The target is the FHA domain-containing protein FhaA from Streptomyces: MPSAPPPGRPGGYGYPQPAGGQQPPAAPAPGGRTRHWIEINGTRHQISHATLVLGRSTEADVRIDDPGVSRRHCEIRTGTPSTIQDLGSTNGIVVDGQHTTRATLRDGSRIVVGSTTVIYRQAEG

The starting binder is a nanobody (VHH): EVQLVESGGGLVQAGGSLRLSCVASGISLGNSLVAWYRQPPGNERDWVATIHDDHLFYADSVKGRFTVSRDNAKNTLYLQMNSLEPEDTATYYCWDLKNKIWGQGTLVTVSS

A model of the two together, with the target as the first chain:
Amino acid sequence: MPSAPPPGRPGGYGYPQPAGGQQPPAAPAPGGRTRHWIEINGTRHQISHATLVLGRSTEADVRIDDPGVSRRHCEIRTGTPSTIQDLGSTNGIVVDGQHTTRATLRDGSRIVVGSTTVIYRQAEG
Amino acid sequence: EVQLVESGGGLVQAGGSLRLSCVASGISLGNSLVAWYRQPPGNERDWVATIHDDHLFYADSVKGRFTVSRDNAKNTLYLQMNSLEPEDTATYYCWDLKNKIWGQGTLVTVSS
């Protein structure tokens, strides 16, 4: 009879608000979808697909202007957990202090490619 | 030129402690990514610990026993090794990411 769906969060609500000094509201986040992004020199780059390629080439999803970065340098794959994979780069990757070809990522993981530091971020909701 | 020189290795009993030093010349270690690696006899180099800016990272096998630090006034990277075990026996190297150079290594032997 009244088997309504479970009470939802107000999942369809959540218009971004340009702030008059307020932080913008979060995007509509019905049920805690994980958001993923990277930060390079304080600039955010959203990870909108399952994967993100970092590299010096325009073929990369995020282009890093660094001569020590290969054209297609490494790939971040979002998941639980997210991972990073070296794509055969000349100089490799350093993840959380360790030079490696593959690593798991957590919020705040520090990735070094060439001389560029990339901070991986994720947050619920 | 840029040079890294490790010291402080030696023979130590299991359960003992040693502090390794890596003195840099030709560069400042401040704000660099610098690391300790080790090469056990007959094996490949293994990562031990890294300092990158103010962030410290450790291999699981040494967490809680080893501490990496840096003294910018002495331009020196340190590795404090406590609760040493025979499997910690290795030649220890420091490594600088920016210049991609290694030191010549210092041997640590941990005996029973």

The site combines target loop residues, including N91, V94 and D96 to Q98, with the strand residues R110, V112 and T117. Binder W47, in the framework, and T50, in CDR2, hydrogen-bond to the backbone of target G97, with binder F57 packed alongside. Binder L33 and L97 cover target V94, while binder D53 and H55 engage target R110.

Residues are numbered sequentially along each chain, not by an antibody scheme. All structures and binding effects here come from computation rather than measurement. Each design is made from, and compared with, the best so far, called the incumbent.

## Design 1: positions 53, 57 and 97

The binder is changed by D53→E/F57→Y/L97→F, and the predicted result is stronger binding. In CDR2, the longer E53 keeps the salt bridge to target R110, and Y57 keeps a ring against target D96 and G97. In CDR3, F97 stays on target V94 but exchanges target V112 for H99.

The pose shifts, bringing binder W95 against target A4 and P5 and letting binder W102 hydrogen-bond to the backbone of target S3. No single mutation can take the credit, and all three are carried forward.

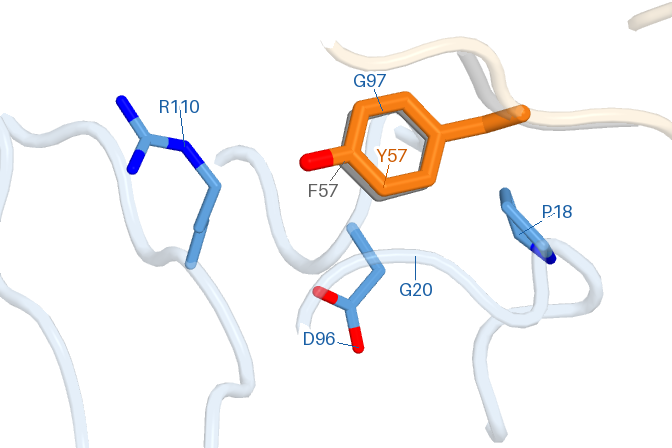
F57→Y near target D96, G97 and R110, with the old binder laid onto the new pose, the old side chain gray, the new one orange and target residues blue. These views use one predicted model apiece and draw its polar contacts as dashes; only those that persist from model to model count as bonds in the text.

## Design 2: positions 57, 58 and 97

Put simply, Y57→S/Y58→S/F97→R is predicted to make the binder stick far less tightly. No reliable pose emerges, so only the old contacts offer clues. Serine removes the ring that lay on target D96 and G97, and arginine brings a charge to the nonpolar target V94. Either could be costly. Binder Y58 has no steady contact to lose, though an indirect effect is possible. The incumbent stays.

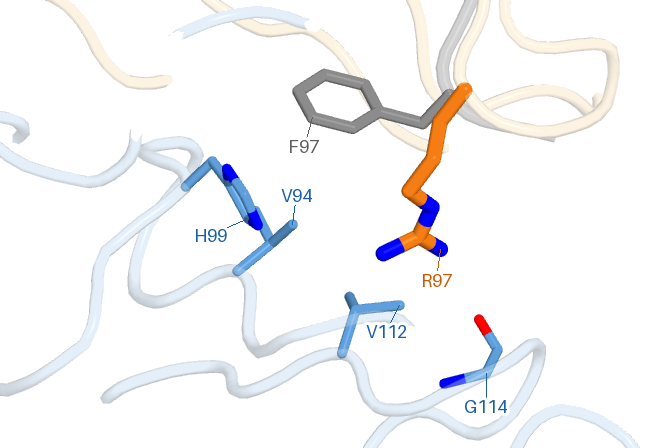
F97→R, laid onto the incumbent's pose, with target V94, H99, V112 and G114.

## Design 3: positions 52, 53 and 59

The affinity of the H52→T/E53→R/A59→K variant is estimated to be far below the incumbent's. Its placement on the target is uncertain. In the incumbent, binder H52 rests on target T117, binder E53 pairs with target R110, and binder A59 makes no lasting contact. Replacing a salt bridge with two facing positive charges is the likeliest fault, although it is not tested alone. The mutations are dropped.

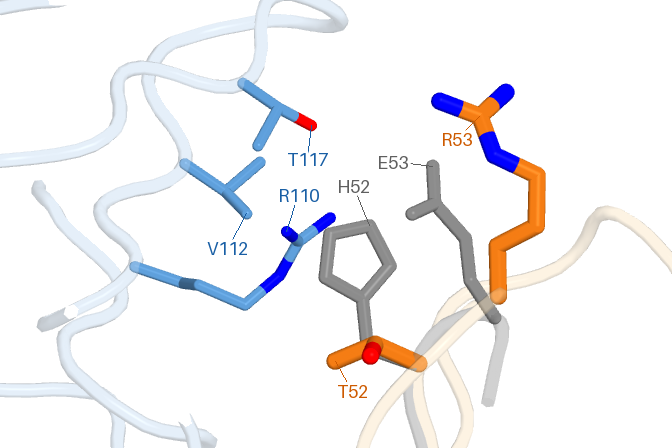
H52→T/E53→R, laid onto the incumbent's pose, with target R110, V112 and T117.

## Design 4: positions 30 and 32

Under G30→R/S32→H, predicted affinity goes up. Neither CDR1 position touches the target consistently, before or after, so the contacts do not explain the gain. Both mutations pass into the new incumbent.

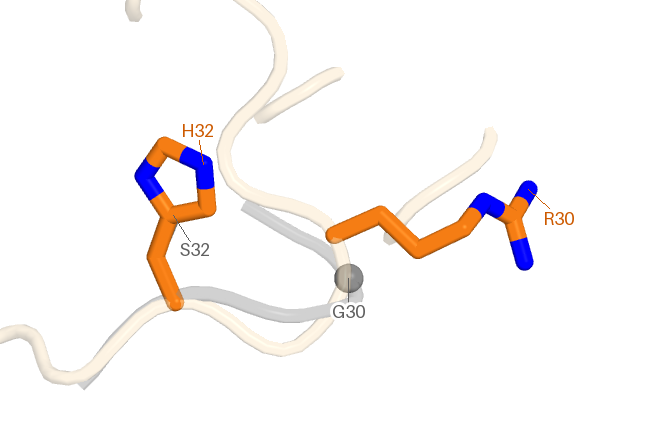
G30→R/S32→H, with no target residue close enough to be drawn.

## Design 5: positions 33, 57 and 97

The binder receives L33→E/Y57→E/F97→I, and what follows is a severe impairment of computed binding. The variant has no dependable pose. Binder L33 had covered target V94 and V112, where a carboxylate would shed water without gaining a partner. E57 would bring negative charge toward target D96, and I97 removes the ring that met target P5, V94 and H99. Any of these could contribute, and none is kept.

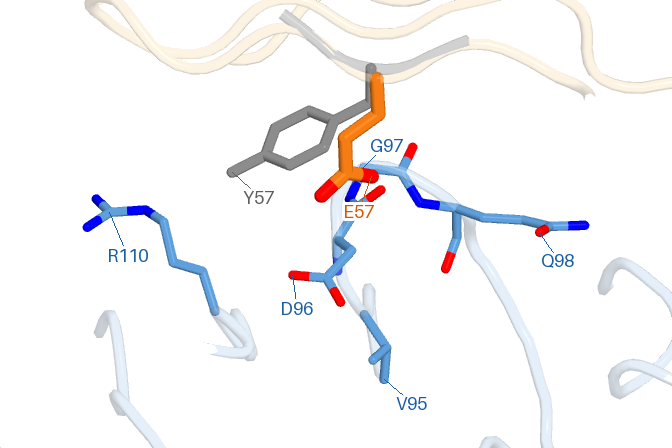
Y57→E, laid onto the incumbent's pose, with target D96, G97, Q98 and R110.

## Design 6: positions 55 and 95

H55→N/W95→Y is expected to make the binder hold the target much less tightly. N55 still lies against target R110, as the histidine did, but offers less surface. In CDR3, Y95 loses the tryptophan's contacts with target S3, A4 and P5, and binder Y37 also parts from target P5. Smaller side chains may fill the interface less well at either position. The incumbent is unchanged.

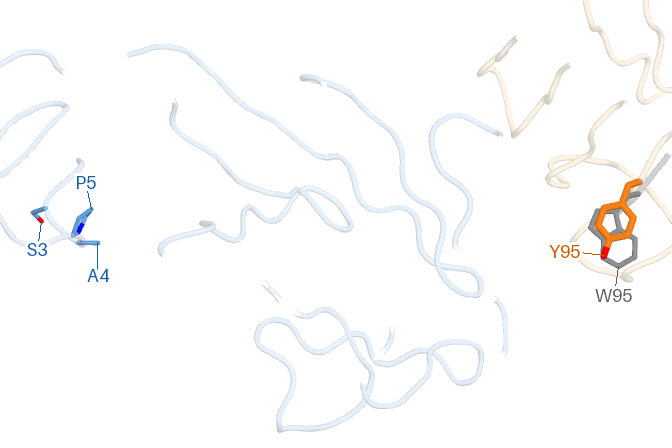
W95→Y with target S3, A4 and P5.

## Design 7: positions 33, 53 and 57

Estimated affinity for the L33→F/E53→R/Y57→E variant is much lower than the incumbent's. The complex cannot be modelled with confidence, but the old contacts suggest repulsion in two places: binder R53 would face target R110, and binder E57 would neighbor target D96. Phenylalanine may also crowd the space that leucine fills over target V94 and V112. The design is set aside.

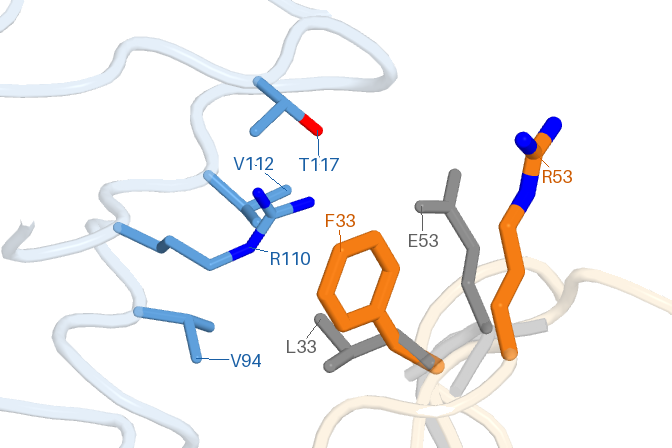
L33→F/E53→R, laid onto the incumbent's pose, with target V94, R110, V112 and T117.

## Design 8: position 100

With K100→N, computed affinity rises. The CDR3 lysine had hydrogen-bonded to target N91, whereas the asparagine has no steady partner. The pose shifts: binder W95 leaves target A4 and P5 for target H99, binder F97 gains target V112, and binder Y37 loses target P5.

The gain belongs to this one mutation, but seems indirect. Giving up a polar contact may let the CDR3 rings settle better on the target. This design becomes the incumbent.

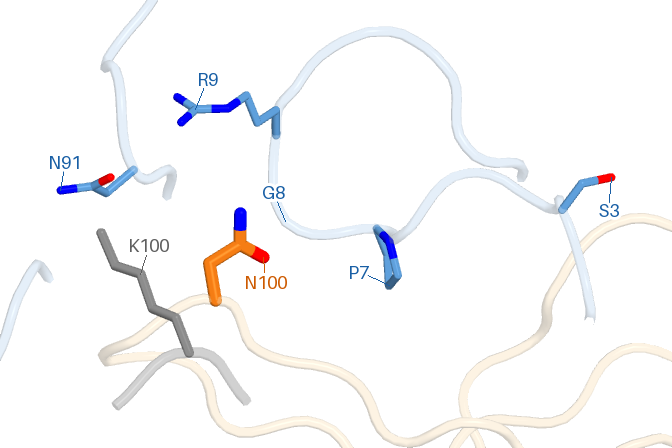
K100→N with target S3, P7, G8, R9 and N91.

## Design 9: position 57

The mutation is Y57→R, and the predicted consequence is a large loss of binding. In the incumbent, Y57 lies on target D96 and G97 and now also hydrogen-bonds to target R110. Arginine yields no trustworthy pose. Although it could in principle pair with target D96, it lacks a ring to lay over the glycine and brings positive charge near target R110, which may explain the loss. Tyrosine stays.

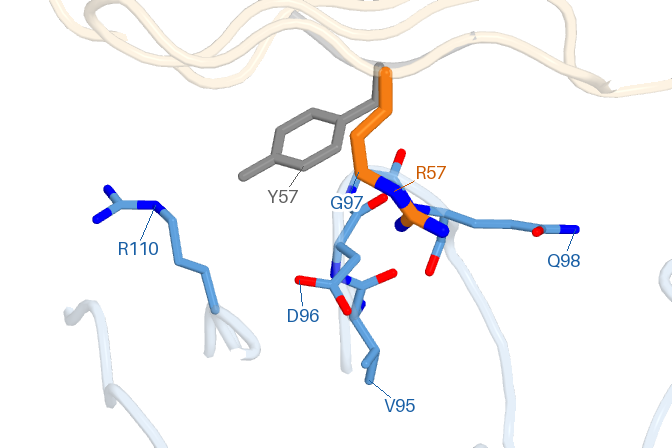
Y57→R, laid onto the incumbent's pose, with target D96, G97, Q98 and R110.

## Design 10: positions 33, 50 and 57

In short, L33→I/T50→P/Y57→W greatly loosens the binder's predicted grip. The new contacts cannot be assigned. Proline lacks the hydroxyl that suits T50 to bonding with the backbone of target G97, and it may distort the binder's strand. Tryptophan lacks tyrosine's hydroxyl for target R110, and isoleucine changes the shape presented to the target valines. These effects cannot be separated, and the incumbent stands.

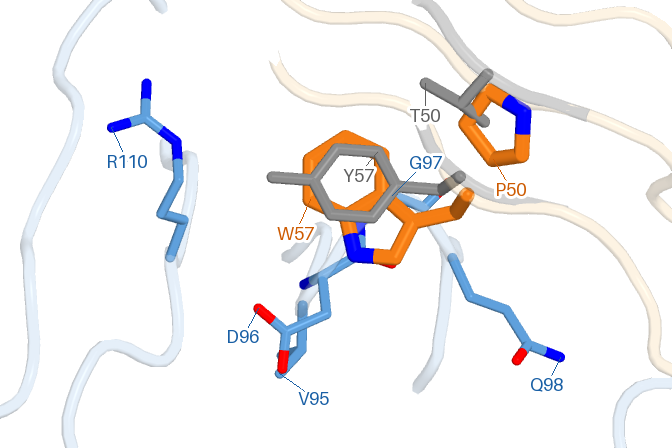
T50→P/Y57→W, laid onto the incumbent's pose, with target D96, G97, Q98 and R110.

## Design 11: positions 50 and 97

The T50→W/F97→A variant is estimated to have far less affinity than the incumbent. No clear binding arrangement is found. Tryptophan probably overfills the space where threonine meets target G97, while alanine is too short to replace a ring spanning target G92, V94 and V112. Neither mutation is retained.

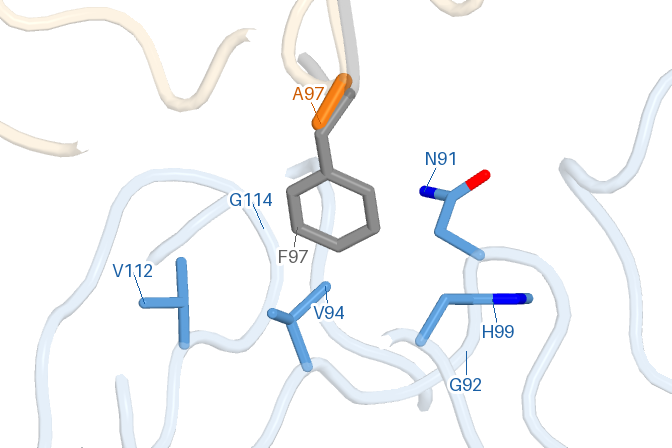
F97→A, laid onto the incumbent's pose, with target G92, V94, H99 and V112.

## Design 12: positions 55 and 97

Under H55→S/F97→L, modelled affinity falls sharply. Binder H55 both packed against target R110 and hydrogen-bonded to it, whereas serine only grazes it. L97 retains target V94 and V112 but no longer reaches target G92. In the shifted pose, binder H52 gains target V112 and binder W95 gains target V94, apparently without making up the difference. The incumbent remains.

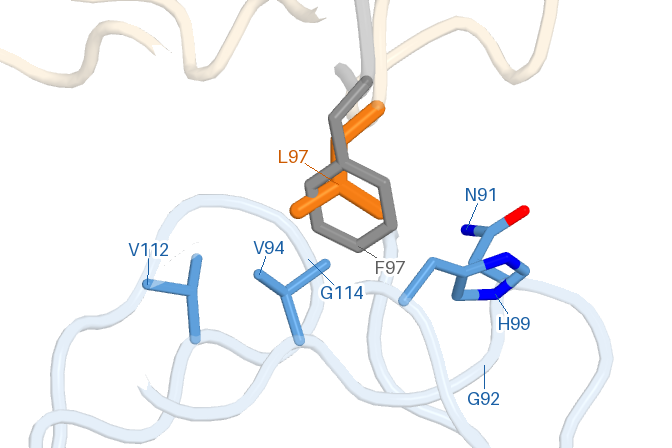
F97→L with target G92, V94, H99 and V112.

## Design 13: position 50

The binder is altered by T50→F alone, and predicted binding is badly impaired. The variant's pose is unresolved. Threonine sits close against target G97, whose lack of a side chain leaves its backbone accessible. Phenylalanine's side chain cannot supply the hydrogen bond and is probably too bulky for so close an approach. Threonine is kept.

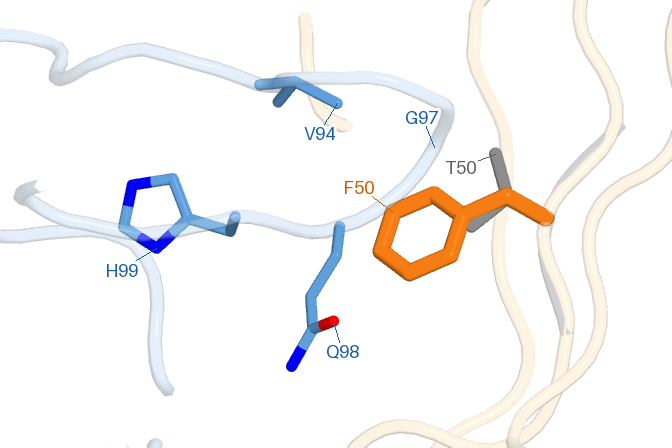
T50→F, laid onto the incumbent's pose, with target V94, G97, Q98 and H99.

## Design 14: positions 33, 50 and 53

L33→I/T50→I/E53→K is predicted to leave the binder sticking much more weakly. With no convincing model of the complex, the reasons rest on the old contacts. Isoleucine keeps threonine's branching but offers no hydroxyl to target G97, and lysine would repel target R110. Any effect of I33 on the target valines is hidden among these changes. The design is discarded.

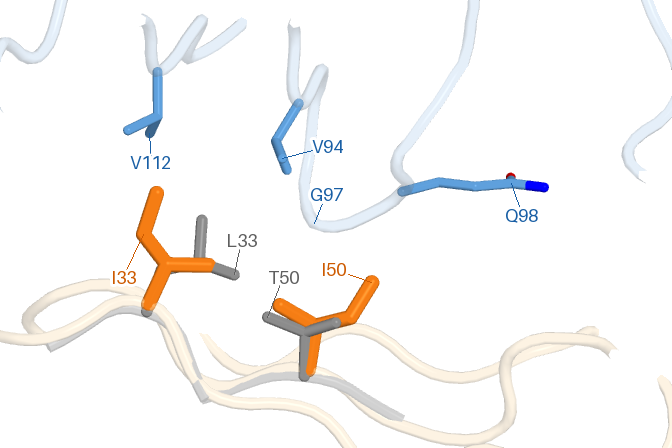
L33→I/T50→I, laid onto the incumbent's pose, with target V94, G97, Q98 and V112.

## Design 15: positions 57, 97 and 100

For Y57→V/F97→L/N100→S, estimated affinity lies far below the incumbent's. V57 touches target G97 but loses target D96 and the hydrogen bond to target R110. L97 keeps the target valines and loses target G92. As the pose shifts, binder H55 also loses its hydrogen bond to target R110.

New contacts do form. Binder S100, H52 and W95 meet target N91, V112 and V94 respectively, and binder Y37 hydrogen-bonds to the backbone of target H99. They seem a poor exchange for the lost rings and bonds, and the incumbent stays.

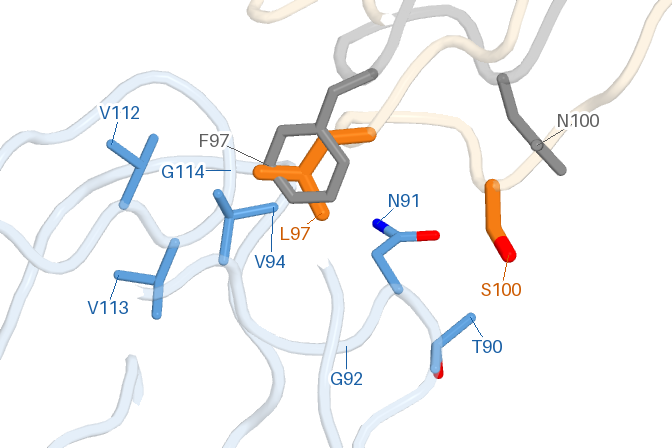
F97→L/N100→S with target N91, G92, V94 and V112.

## Design 16: position 55

Under H55→W, predicted affinity holds about steady. The pose shifts, and tryptophan lies against target R110 without histidine's hydrogen bond. Its broader ring may compensate, a reading consistent with the losses in designs carrying asparagine or serine here. With no clear gain, histidine is retained.

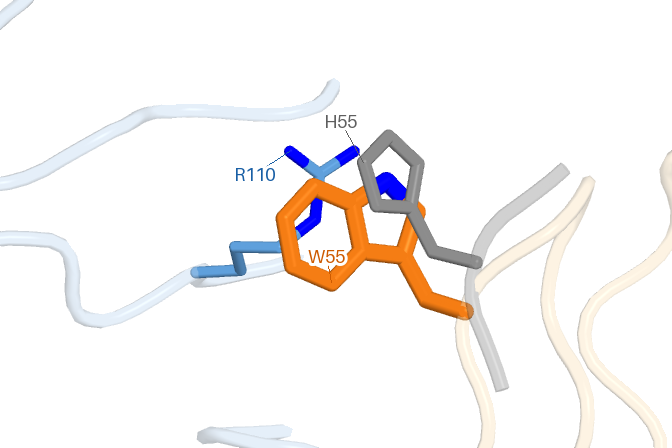
H55→W with target R110.

## The resulting binder

The best overall is Design 8, which carries G30→R/S32→H/D53→E/F57→Y/L97→F/K100→N. Its interface is modelled with confidence, and it is predicted to bind far better than the starting nanobody.

Its sequence is: EVQLVESGGGLVQAGGSLRLSCVASGISLRNHLVAWYRQPPGNERDWVATIHEDHLYYADSVKGRFTVSRDNAKNTLYLQMNSLEPEDTATYYCWDFKNNIWGQGTLVTVSS

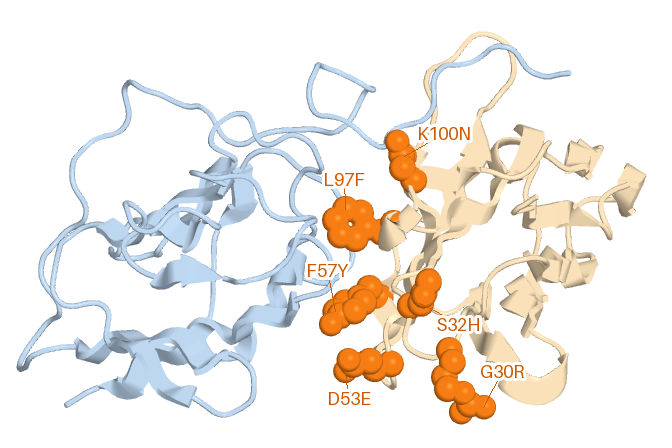
The whole final complex, with the target pale blue, the binder pale orange and the side chains that differ from the start as orange spheres.

## What the target wants

Around target G97, the predictions favor a close fit and hydrogen bonds to the backbone, supplied by binder T50 and the never-mutated W47. Binder position 50 appears to need a small polar side chain. Position 57 suits tyrosine, which covers the loop and also reaches target R110. Phenylalanine at 50 or arginine at 57 is enough alone to cause a large predicted loss.

At target R110, the favored partners are an acid at binder position 53 and a ring, histidine or tryptophan, at 55. Over target V94 and V112, they are the nonpolar binder L33 and F97, with binder W95 on target H99 nearby. The predictions also prefer asparagine to lysine at binder position 100, and favor binder R30 and H32 as a pair, although none of these has a steady contact.

The predictions discourage positive charge at binder position 53, charge over the target valines, and smaller replacements for the binder's rings at 55, 57, 95 and 97. These warnings come from combined mutations, so each is less certain than the single-mutation results at 50 and 57.